Antibody side chains on an acidic, partly greasy helical site of 5-carboxymethyl-2-hydroxymuconate isomerase

The chemical problem here is a mixed surface. The target, 5-carboxymethyl-2-hydroxymuconate isomerase, offers a helical face with a cluster of acids at one end and small or greasy residues at the other. A binder has to answer the charge without losing its grip on the rest. The binder is an antibody Fv, numbered sequentially along each chain.

Target sequence: MPNVTIYAPESLLAQPDETYETFLGTCNALCVDLIRAEPDKVHVIFVATGRHAIGRPGYIEVKLRAGGHRTRELMGEFMDKLDAAFRTAFGADVRIRCFAYEGEHIFARN

Starting design: VH: EVQLQQSGAELVKPGASVKLSCTSSGFNSIFYVMQWVKQRPEEGLEWIGRILARSRKIKYDPKFQGKATITVDTSSNTAYLQLNSLTSEDTALYYCTRIILDYPQLKDYWGQGTLVTVSA VL: DIQMTQSPASLSASVGETVTITCRASGNVGRYLSWFQQKQGKSPQLLVYSRSNLADGVPSRFSGSGSGTQYSLKINSLQPEDFGTYYCQHTLGSTWTFGGGTKLEIK

Predicted complex (target, then binder):
């Protein structure tokens, strides 16, 4: 963790490689530098959604380990920056949800 | 602070090759796009090409296919532009440039330019 | 390849005036349109990216707009430091083309 999953329609995901490199770089920096994740624990993936939906075109779900440094204020900044990065990269509105879990409730296999 | 430092001016003869360098400092990421831009004296900007540092994917303007070769060495944070079979048309200032997203806005960084003079 | 036609090629204006510079693309470039400023003897600087977003440190008197094949850079209330050459660039497709430039001179 963090695990960052970006859901968006295929048409919205049809962006140049350069857009993805810039966006992935921003996601990586937000995870490593702002919320202090270990670099090799950062995962960012895209999932194409169907044509029919209710709500904003994009949805970002972040699952992460809870920690004292990951305060409400810091996570607010994280979400604001991630929102801005998505709008720059994909030109659309996005919904963001971050779910923080206590370590004893995370079962992981690498 | 982020800086792009380019190699020094080159005075070369027609038919030769030259390899220009662009070293980034104050930046520790391989998630970047590096562009090379040509500007002849008193003329506009010409896009040569760009490379994605992480994946090494390259695009060139068709006018520079075979003329230019773009590479990166991510361990030294250095990008390179090689120019082959030089002619007087290659006399120009050559810039490297990259963009970094720093919330809430993007910022670009440009090298100082490298002057290449091709003289018989 | 999408070509960019930038106009005017040169423009004279006074401090305090509002000016508009245009780029016309041979095809729809969408939001993949940027504007740069180059002062004499200096490297270019990004002003606007993604059609209308101001780059870091750029004053709010600059604004970008457009859609389809026509794009504009507007400079409100010109300041002495705004004189120089302006370029558009699209970054859609296999070639990233600059416009021919607009030289903005003091009247």
């Amino acid at each position: 963790m963090p695990n960052v999953t970006i859901y968006a329609p295929e048409s919205l995901l049809a962006q140049p490689d350069e857009t993805y490199e810039t966006f992935l770089g921003t996601c990586n920096a937000l995870c490593v530098d702002l919320i202090r994740a270990e670099p090799d624990k950062v995962h960012v993936i895209f999932v194409a959604t169907g044509r029919h939906a209710i709500g904003r075109p994009g949805y970002i779900e972040v699952k992460l380990r809870a920690g004292g440094h990951r305060t409400r204020e810091l996570m607010g900044e994280f979400m604001d920056k991630l929102d801005a990065a998505f709008r720059t990269a994909f030109g659309a509105d996005v919904r963001i949800r971050c779910f923080a879990y206590e370590g004893e409730h995370i079962f992981a296999r690498n | 602070e982020v800086q792009l430092q380019q190699s020094g001016a080159e005075l070369v003869k027609p038919g030769a090759s030259v390899k220009l360098s662009c070293t980034s400092s104050g930046f520790n990421s391989i998630f970047y796009v590096m562009q090379w831009v040509k500007q002849r004296p008193e003329e506009g900007l010409e896009w040569i090409g760009r490379i994605l540092a992480r994946s090494r994917k390259i695009k060139y303007d068709p006018k520079f296919q075979g003329k230019a070769t773009i590479t990166v060495d991510t361990s030294s944070n250095t990008a390179y532009l090689q120019l082959n079979s030089l002619t007087s048309e290659d006399t120009a200032l050559y810039y490297c440039t990259r963009i970094i997203l720093d919330y809430p806005q993007l910022k670009d960084y440009w090298g100082q330019g490298t002057l290449v003079t091709v003289s018989a | 390849d999408i070509q960019m036609t930038q106009s005017p090629a040169s423009l004279s204006a006074s401090v305090g005036e509002t000016v508009t510079i245009t780029c016309r693309a041979s095809g729809n470039v969408g939001r993949y349109l940027s504007w740069f400023q180059q002062k004499q003897g200096k490297s270019p600087q990004l002003l606007v990216y993604s059609r209308s977003n101001l780059a870091d440190g750029v004053p709010s008197r600059f604004s970008g707009s457009g859609s389809g094949t026509q794009y504009s850079l507007k400079i409100n209330s010109l300041q002495p430091e705004d004189f120089g050459t302006y370029y558009c660039q699209h970054t859609l497709g296999s070639t990233w083309t600059f416009g021919g430039g607009t030289k903005l001179e003091i009247k």

The acids are Asp17, Glu18 and Glu21; the greasier part includes Leu24, Ala85 and Phe90. In the starting design, heavy Arg50, Arg54, Lys57 and Lys59 faced the acids, while heavy Phe31, Leu101 and Tyr103 covered greasier ground. Light Arg31 and Tyr32 held the edge near Gln15. Every structure and outcome below was computed by a prediction model, and none has been checked in the lab.

1. The first step combined heavy Phe31→Tyr/Arg54→Trp/Lys57→His/Tyr103→Trp. Phe31 had packed on Leu24, Gly25 and Asn28, Arg54 and Lys57 had formed salt bridges with Glu21 and Asp17, and Tyr103 had covered Asp80, Lys81 and Ala84. The set was predicted to be strongly harmful, so the starting design stayed the baseline. The model gave no trustworthy placement, hence no new contacts to read. Weakening two positive charges opposite acids may have contributed.

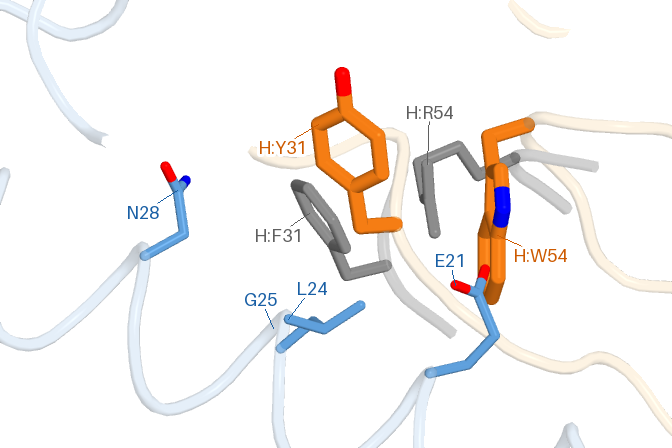
Heavy Phe31→Tyr and Arg54→Trp laid onto the earlier pose, with old side chains gray, new ones orange and target Glu21, Leu24, Gly25 and Asn28 blue. In every panel, a dashed line is a polar contact in that particular model; the text follows the consensus of the predictions, so the two can differ.

2. Next came heavy Arg54→Gln/Leu101→Lys with light Arg31→Tyr/Tyr32→Ser. Heavy Arg54 had paired with Glu21, and Leu101 had packed on Thr26 and Ala85. Light Arg31 had hydrogen-bonded to Gln15 and the backbone of Ala89 and packed on Phe90; light Tyr32 had touched Gln15 and Pro16. This combination, too, was predicted to be strongly harmful, and the baseline did not move. Binding was again left unresolved. One plausible factor is a charged lysine placed against the greasy Ala85 area.

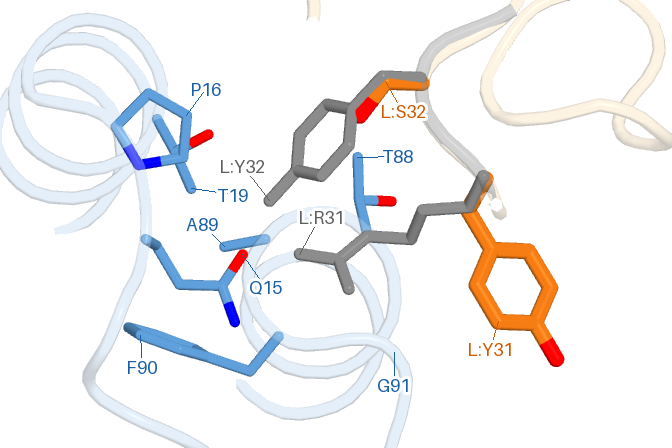
Light Arg31→Tyr and Tyr32→Ser laid onto the earlier pose, near target Gln15, Pro16, Thr19, Thr88, Ala89, Phe90 and Gly91.

3. This step tested heavy Arg50→Tyr/Leu52→Phe/Ser55→Gly and light Tyr32→Asp. Arg50 had formed a salt bridge with Glu18, Leu52 had packed on Asp17, Glu18 and Glu21, Ser55 had no steady contact, and light Tyr32 had sat by Gln15 and Pro16. Strongly harmful was the prediction, and the baseline was kept. No reliable interface emerged. Removing one positive charge and adding a negative one probably suits an acidic site poorly.

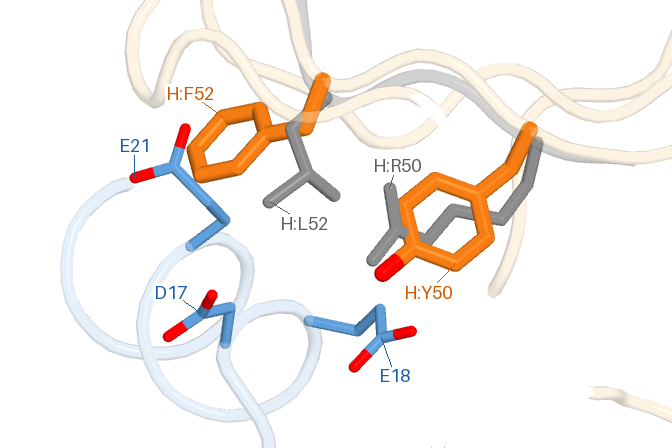
Heavy Arg50→Tyr and Leu52→Phe laid onto the earlier pose, with target Asp17, Glu18 and Glu21.

4. Only two substitutions were made here, heavy Phe31→Tyr and light Arg31→Asn. The first replaced the ring on Leu24, Gly25 and Asn28; the second replaced the arginine that reached Gln15, Ala89 and Phe90. The pair was predicted to be strongly harmful, leaving the baseline as it was. With no dependable pose, the two cannot be separated, though asparagine is shorter and uncharged and may not have replaced arginine's reach.

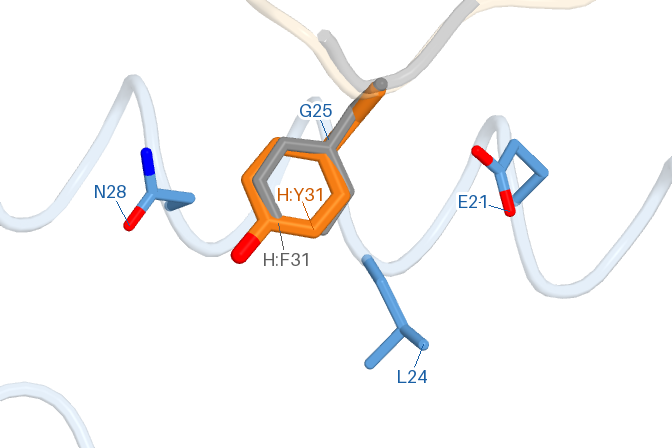
Heavy Phe31→Tyr beside target Glu21, Leu24, Gly25 and Asn28.

5. Heavy Leu52→Pro/Lys59→Arg followed. Leu52 had packed on all three acids, and Lys59 had formed a salt bridge with Glu18. The outcome was predicted to be strongly harmful, and the baseline stood. The model could not settle the binder on the site. Arginine would preserve the charge, whereas proline is rigid and may have disturbed the loop, but the pairing proves neither point.

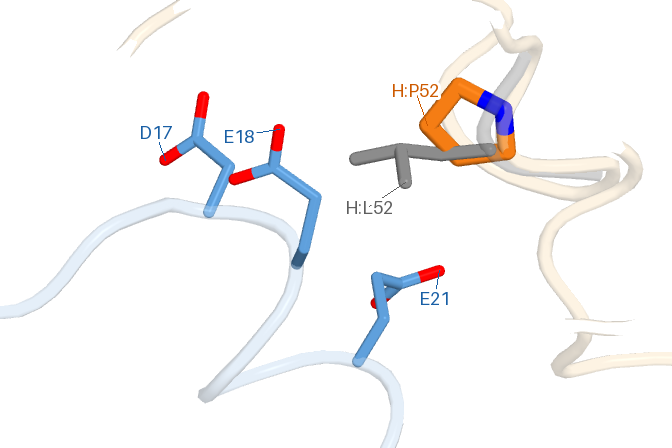
Heavy Leu52→Pro laid onto the earlier pose, with target Asp17, Glu18 and Glu21.

6. Heavy Val33→Tyr was combined with light Arg31→Lys. Val33 had packed on Glu18, and light Arg31 had kept its contacts with Gln15, Ala89 and Phe90. Once more the change was predicted to be strongly harmful, with no change of baseline and no clear new contacts. Lysine keeps the positive charge, so charge alone may not be enough at light 31; the added bulk at heavy 33 could equally be responsible.

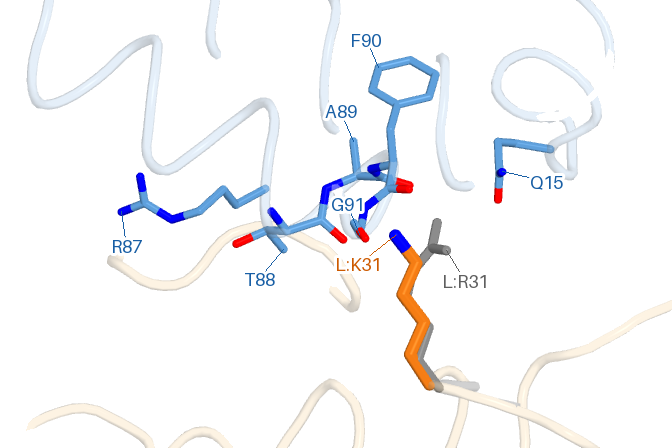
Light Arg31→Lys laid onto the earlier pose, near target Gln15, Arg87, Thr88, Ala89, Phe90 and Gly91.

7. Four substitutions came together: heavy Val33→Ala/Leu101→Pro/Tyr103→Ile and light Arg31→Ser. The old residues had packed on Glu18 (Val33), Thr26 and Ala85 (Leu101), and Asp80, Lys81 and Ala84 (Tyr103), with light Arg31 at Gln15, Ala89 and Phe90. The set was predicted to be strongly harmful, and the baseline remained. Its placement was too uncertain to interpret. Losing the tyrosine's aromatic ring and the arginine's charge at once may have cost too much.

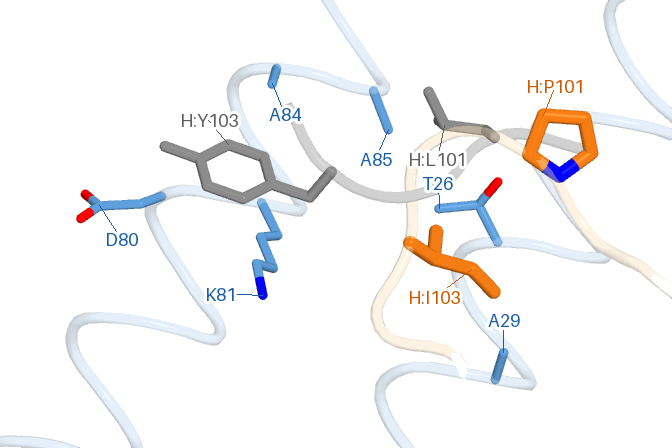
Heavy Leu101→Pro and Tyr103→Ile, with target Thr26, Ala29, Asp80, Lys81, Ala84 and Ala85.

8. Heavy Pro104→Asp and light Ser94→Asn were tried at two positions that had made no steady contact. Together they were predicted to be strongly helpful, and the design carrying both became the new baseline. Asp104 gained a backbone hydrogen bond to Thr88, while light Asn94 still touched nothing steadily. Near Glu21, heavy Ala53 and Arg54 gained backbone hydrogen bonds and Ser55 a hydrogen bond, although Arg54 lost its salt bridge. Removing a rigid proline may have let the loop fit better.

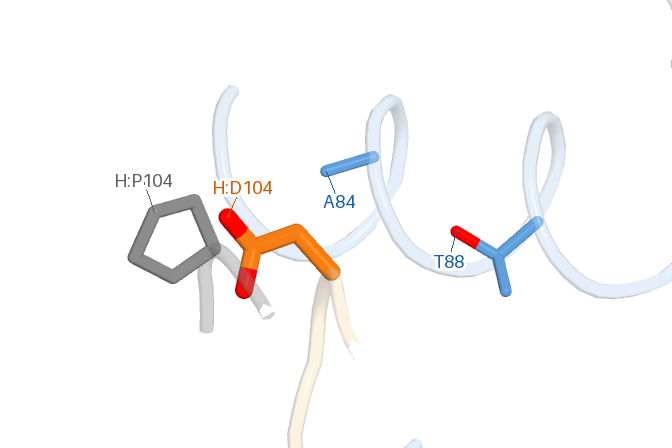
Heavy Pro104→Asp beside target Ala84 and Thr88.

9. On this baseline, heavy Ser55→Tyr and light Trp96→Tyr were introduced. Ser55 had hydrogen-bonded to Glu21, and light Trp96 had packed on Glu18. The result was predicted to be harmful, so neither was kept. Tyr55 only packed on Glu21, and light Tyr96 still packed on Glu18 while adding a hydrogen bond. Heavy Arg50 and Arg54 gained salt bridges, but Lys59 lost its own. The lost hydrogen bonds at Glu21 may matter, though the contacts do not settle it.

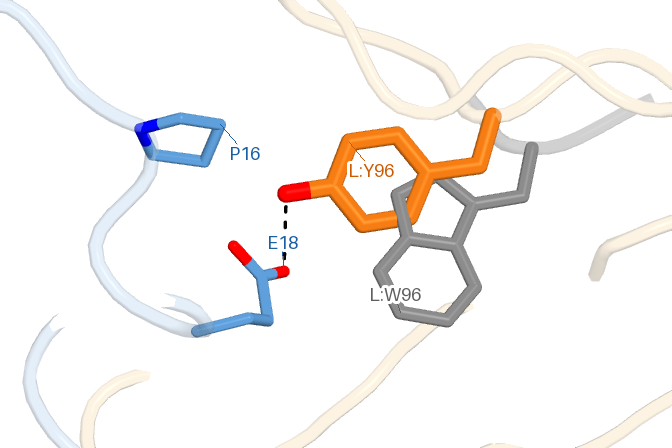
Light Trp96→Tyr beside target Pro16 and Glu18.

10. Heavy Ile99→Leu and light Trp96→Arg came next. Ile99 had only grazed Thr22, and light Trp96 had packed on Glu18. This was predicted to be harmful, and the baseline was unchanged. Leu99 still grazed Thr22, and light Arg96 formed a salt bridge with Glu18. Heavy Arg54 recovered its salt bridge with Glu21, but the hydrogen bonds from Ala53, Arg54 and Ser55 vanished. Extra charge pairing apparently did not make up for what was lost, perhaps including the broad aromatic ring.

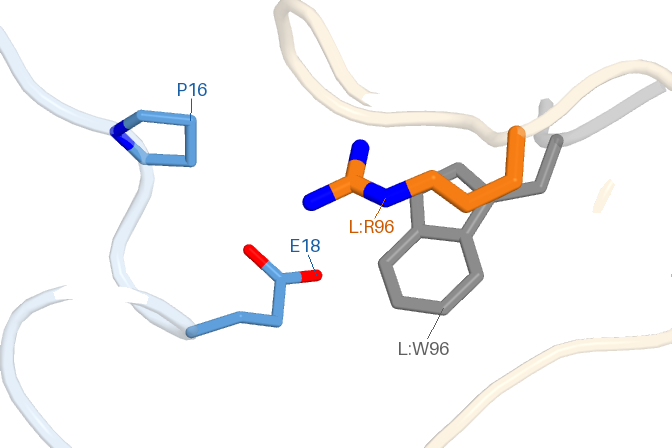
Light Trp96→Arg beside target Pro16 and Glu18.

11. Heavy Tyr103→Ser/Leu106→Asn was then tested. Tyr103 had packed on Thr26, Leu30 and Lys81, with a backbone hydrogen bond to Ala85; Leu106 had lightly met Thr22 and Thr88. The pair was predicted to be strongly harmful and was dropped. Ser103 merely skimmed Thr26 and Leu30, Asn106 had no steady contact, and the whole pose moved. Serine is probably too small to cover the tyrosine's ground.

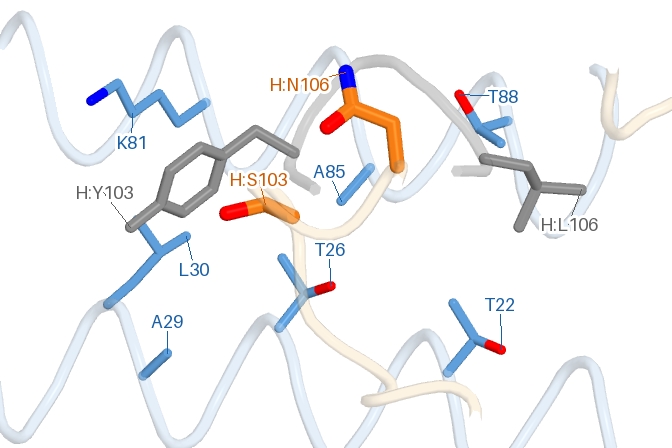
Heavy Tyr103→Ser and Leu106→Asn, with target Thr22, Thr26, Ala29, Leu30, Lys81, Ala85 and Thr88.

12. Four substitutions followed, heavy Val33→Ala/Ile99→Leu and light Arg51→Val/Thr91→Leu. Val33 had packed on Glu18 and Ile99 had brushed Thr22; the two light residues had no steady contact. The group was predicted to be helpful and was carried forward as the baseline. Light Leu91 now packed on Pro16 and Glu18, heavy Gln35 hydrogen-bonded to Glu18, and Arg54 regained its salt bridge with Glu21. Arg50 lost its salt bridge with Glu18. Smaller Ala33 may have made room for Gln35, but no single substitution can claim the gain.

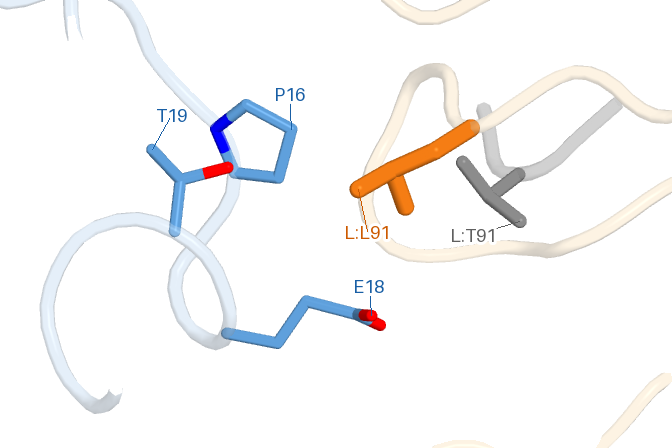
Light Thr91→Leu beside target Pro16, Glu18 and Thr19.

13. Heavy Tyr32→Asn/Arg50→Leu changed two residues with only light contacts, Tyr32 at Glu21 and Arg50 at Asp17 and Glu18. Even so, the step was predicted to be strongly harmful, and the baseline held. Neither newcomer made steady contact. Lys57 and Lys59 gained salt bridges with Asp17 and Glu18, yet Gln35 lost its hydrogen bond and light Leu91 its packing on Pro16. Leucine brings no charge to an acidic area, which may be part of the cause.

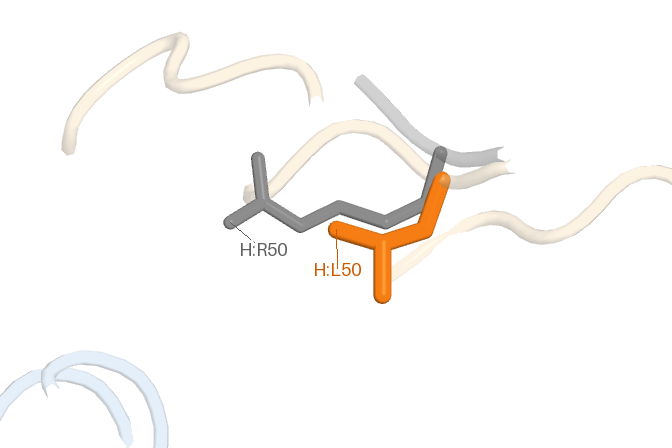
Heavy Arg50→Leu, with the old binder laid onto the new pose and no target residue close enough to be drawn.

14. Heavy Phe31→Val/Arg54→Gln/Leu101→Tyr/Asp104→Leu were combined. Phe31 had packed on Leu24, Gly25 and Asn28; Arg54 had paired with Glu21; Leu101 had packed on Thr22, Ala85 and Thr88 with a backbone hydrogen bond to Thr26; Asp104 had brushed Ala84 and Thr88. The prediction was strongly harmful, and all four were discarded. The pose shifted, Val31 and Leu104 lost steady contact, Gln54 only packed on Glu21, and Tyr101 kept Thr26 and Ala85. Valine's smaller size and glutamine's missing charge are likely contributors.

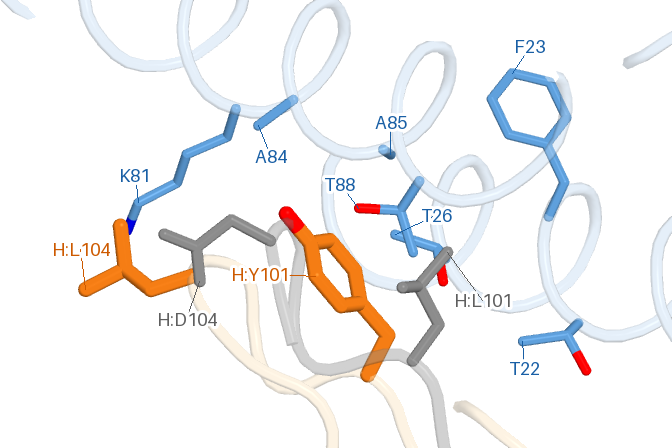
Heavy Leu101→Tyr and Asp104→Leu, with target Thr22, Phe23, Thr26, Lys81, Ala84, Ala85 and Thr88.

15. Heavy Leu101→Asn was paired with light Tyr32→Leu. Leu101 had the contacts just described, and light Tyr32 had hydrogen-bonded to Gln15 and the backbone of Ala89 while packing on Gln15, Pro16 and Thr19. The pair was predicted to be helpful and became the baseline. Asn101 kept every earlier contact and its side chain added a hydrogen bond to the backbone of Ala85; light Leu32 kept only Pro16. Asparagine's polarity plausibly helped, though the substitutions were not separated.

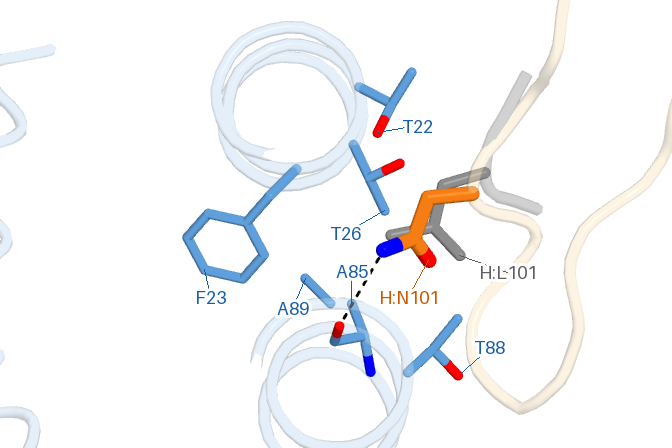
Heavy Leu101→Asn, with target Thr22, Phe23, Thr26, Ala85, Thr88 and Ala89.

16. The last step was heavy Phe31→Tyr/Asn101→Leu. Phe31 had packed on Leu24, Gly25 and Asn28, and Asn101 had held Thr22, Thr26, Ala85 and Thr88. It was predicted to be harmful, and the baseline survived. Tyr31 packed exactly where phenylalanine had, while Leu101 lost the side-chain hydrogen bond to Ala85, which a greasy side chain cannot make. That loss may explain part of the result.

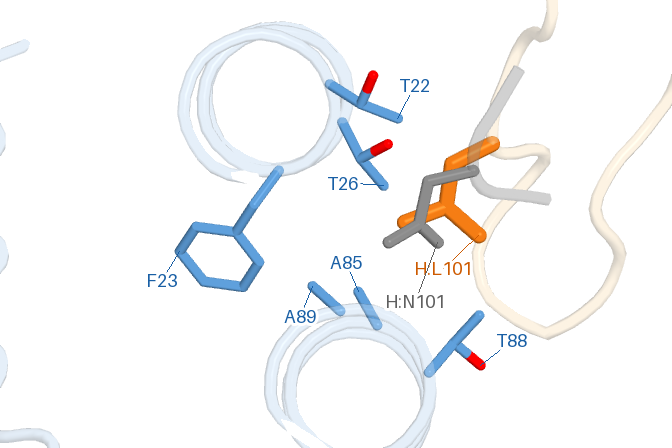
Heavy Asn101→Leu, with target Thr22, Phe23, Thr26, Ala85, Thr88 and Ala89.

The overall best was therefore the design from step 15, predicted to be far better than the start. It carries heavy Val33→Ala/Ile99→Leu/Leu101→Asn/Pro104→Asp and light Tyr32→Leu/Arg51→Val/Thr91→Leu/Ser94→Asn.

Final design: VH: EVQLQQSGAELVKPGASVKLSCTSSGFNSIFYAMQWVKQRPEEGLEWIGRILARSRKIKYDPKFQGKATITVDTSSNTAYLQLNSLTSEDTALYYCTRLINDYDQLKDYWGQGTLVTVSA VL: DIQMTQSPASLSASVGETVTITCRASGNVGRLLSWFQQKQGKSPQLLVYSVSNLADGVPSRFSGSGSGTQYSLKINSLQPEDFGTYYCQHLLGNTWTFGGGTKLEIK

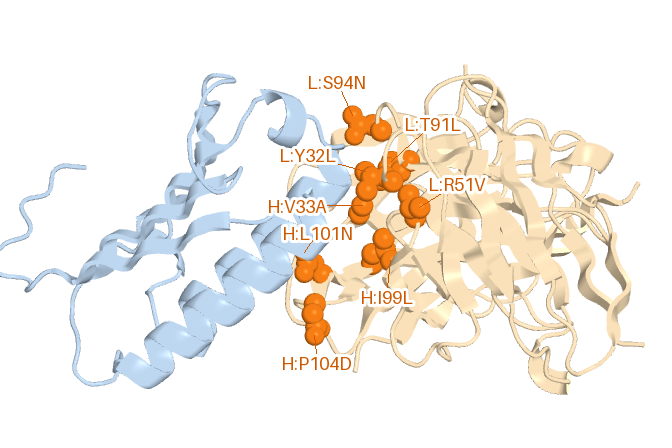
The whole final complex, target pale blue and binder pale orange, with side chains that differ from the start as orange spheres.

What this target wants, as far as the predictions go, is a positive side chain near the acids and well-fitted packing beyond them. Heavy Arg54 pairs with Glu21 in the final design, and uncharged replacements there appeared only in harmful sets. Heavy Arg50 touches little in the end, yet sets with tyrosine or leucine there also fared badly. Heavy Leu52 packs beside the acids, and neither phenylalanine nor proline came out well.

On the greasier side, the predictions favor phenylalanine at heavy 31, a large aromatic at heavy 103 (tyrosine was the best seen) and asparagine at heavy 101, which can both pack and hydrogen-bond. At heavy 104, aspartate is favored over proline or leucine. On the light chain, Arg31 looks worth keeping, since tyrosine, asparagine, lysine and serine all appeared in strongly harmful sets. Trp96 is likewise favored over tyrosine or arginine, while leucines at 32 and 91 suit the ground around Pro16.

The things to avoid are lost positive charge near the acids, small side chains at heavy 31 or 103, and proline in the contacting loops. Nearly every step mixed substitutions, so these are leanings to test one at a time, not settled rules.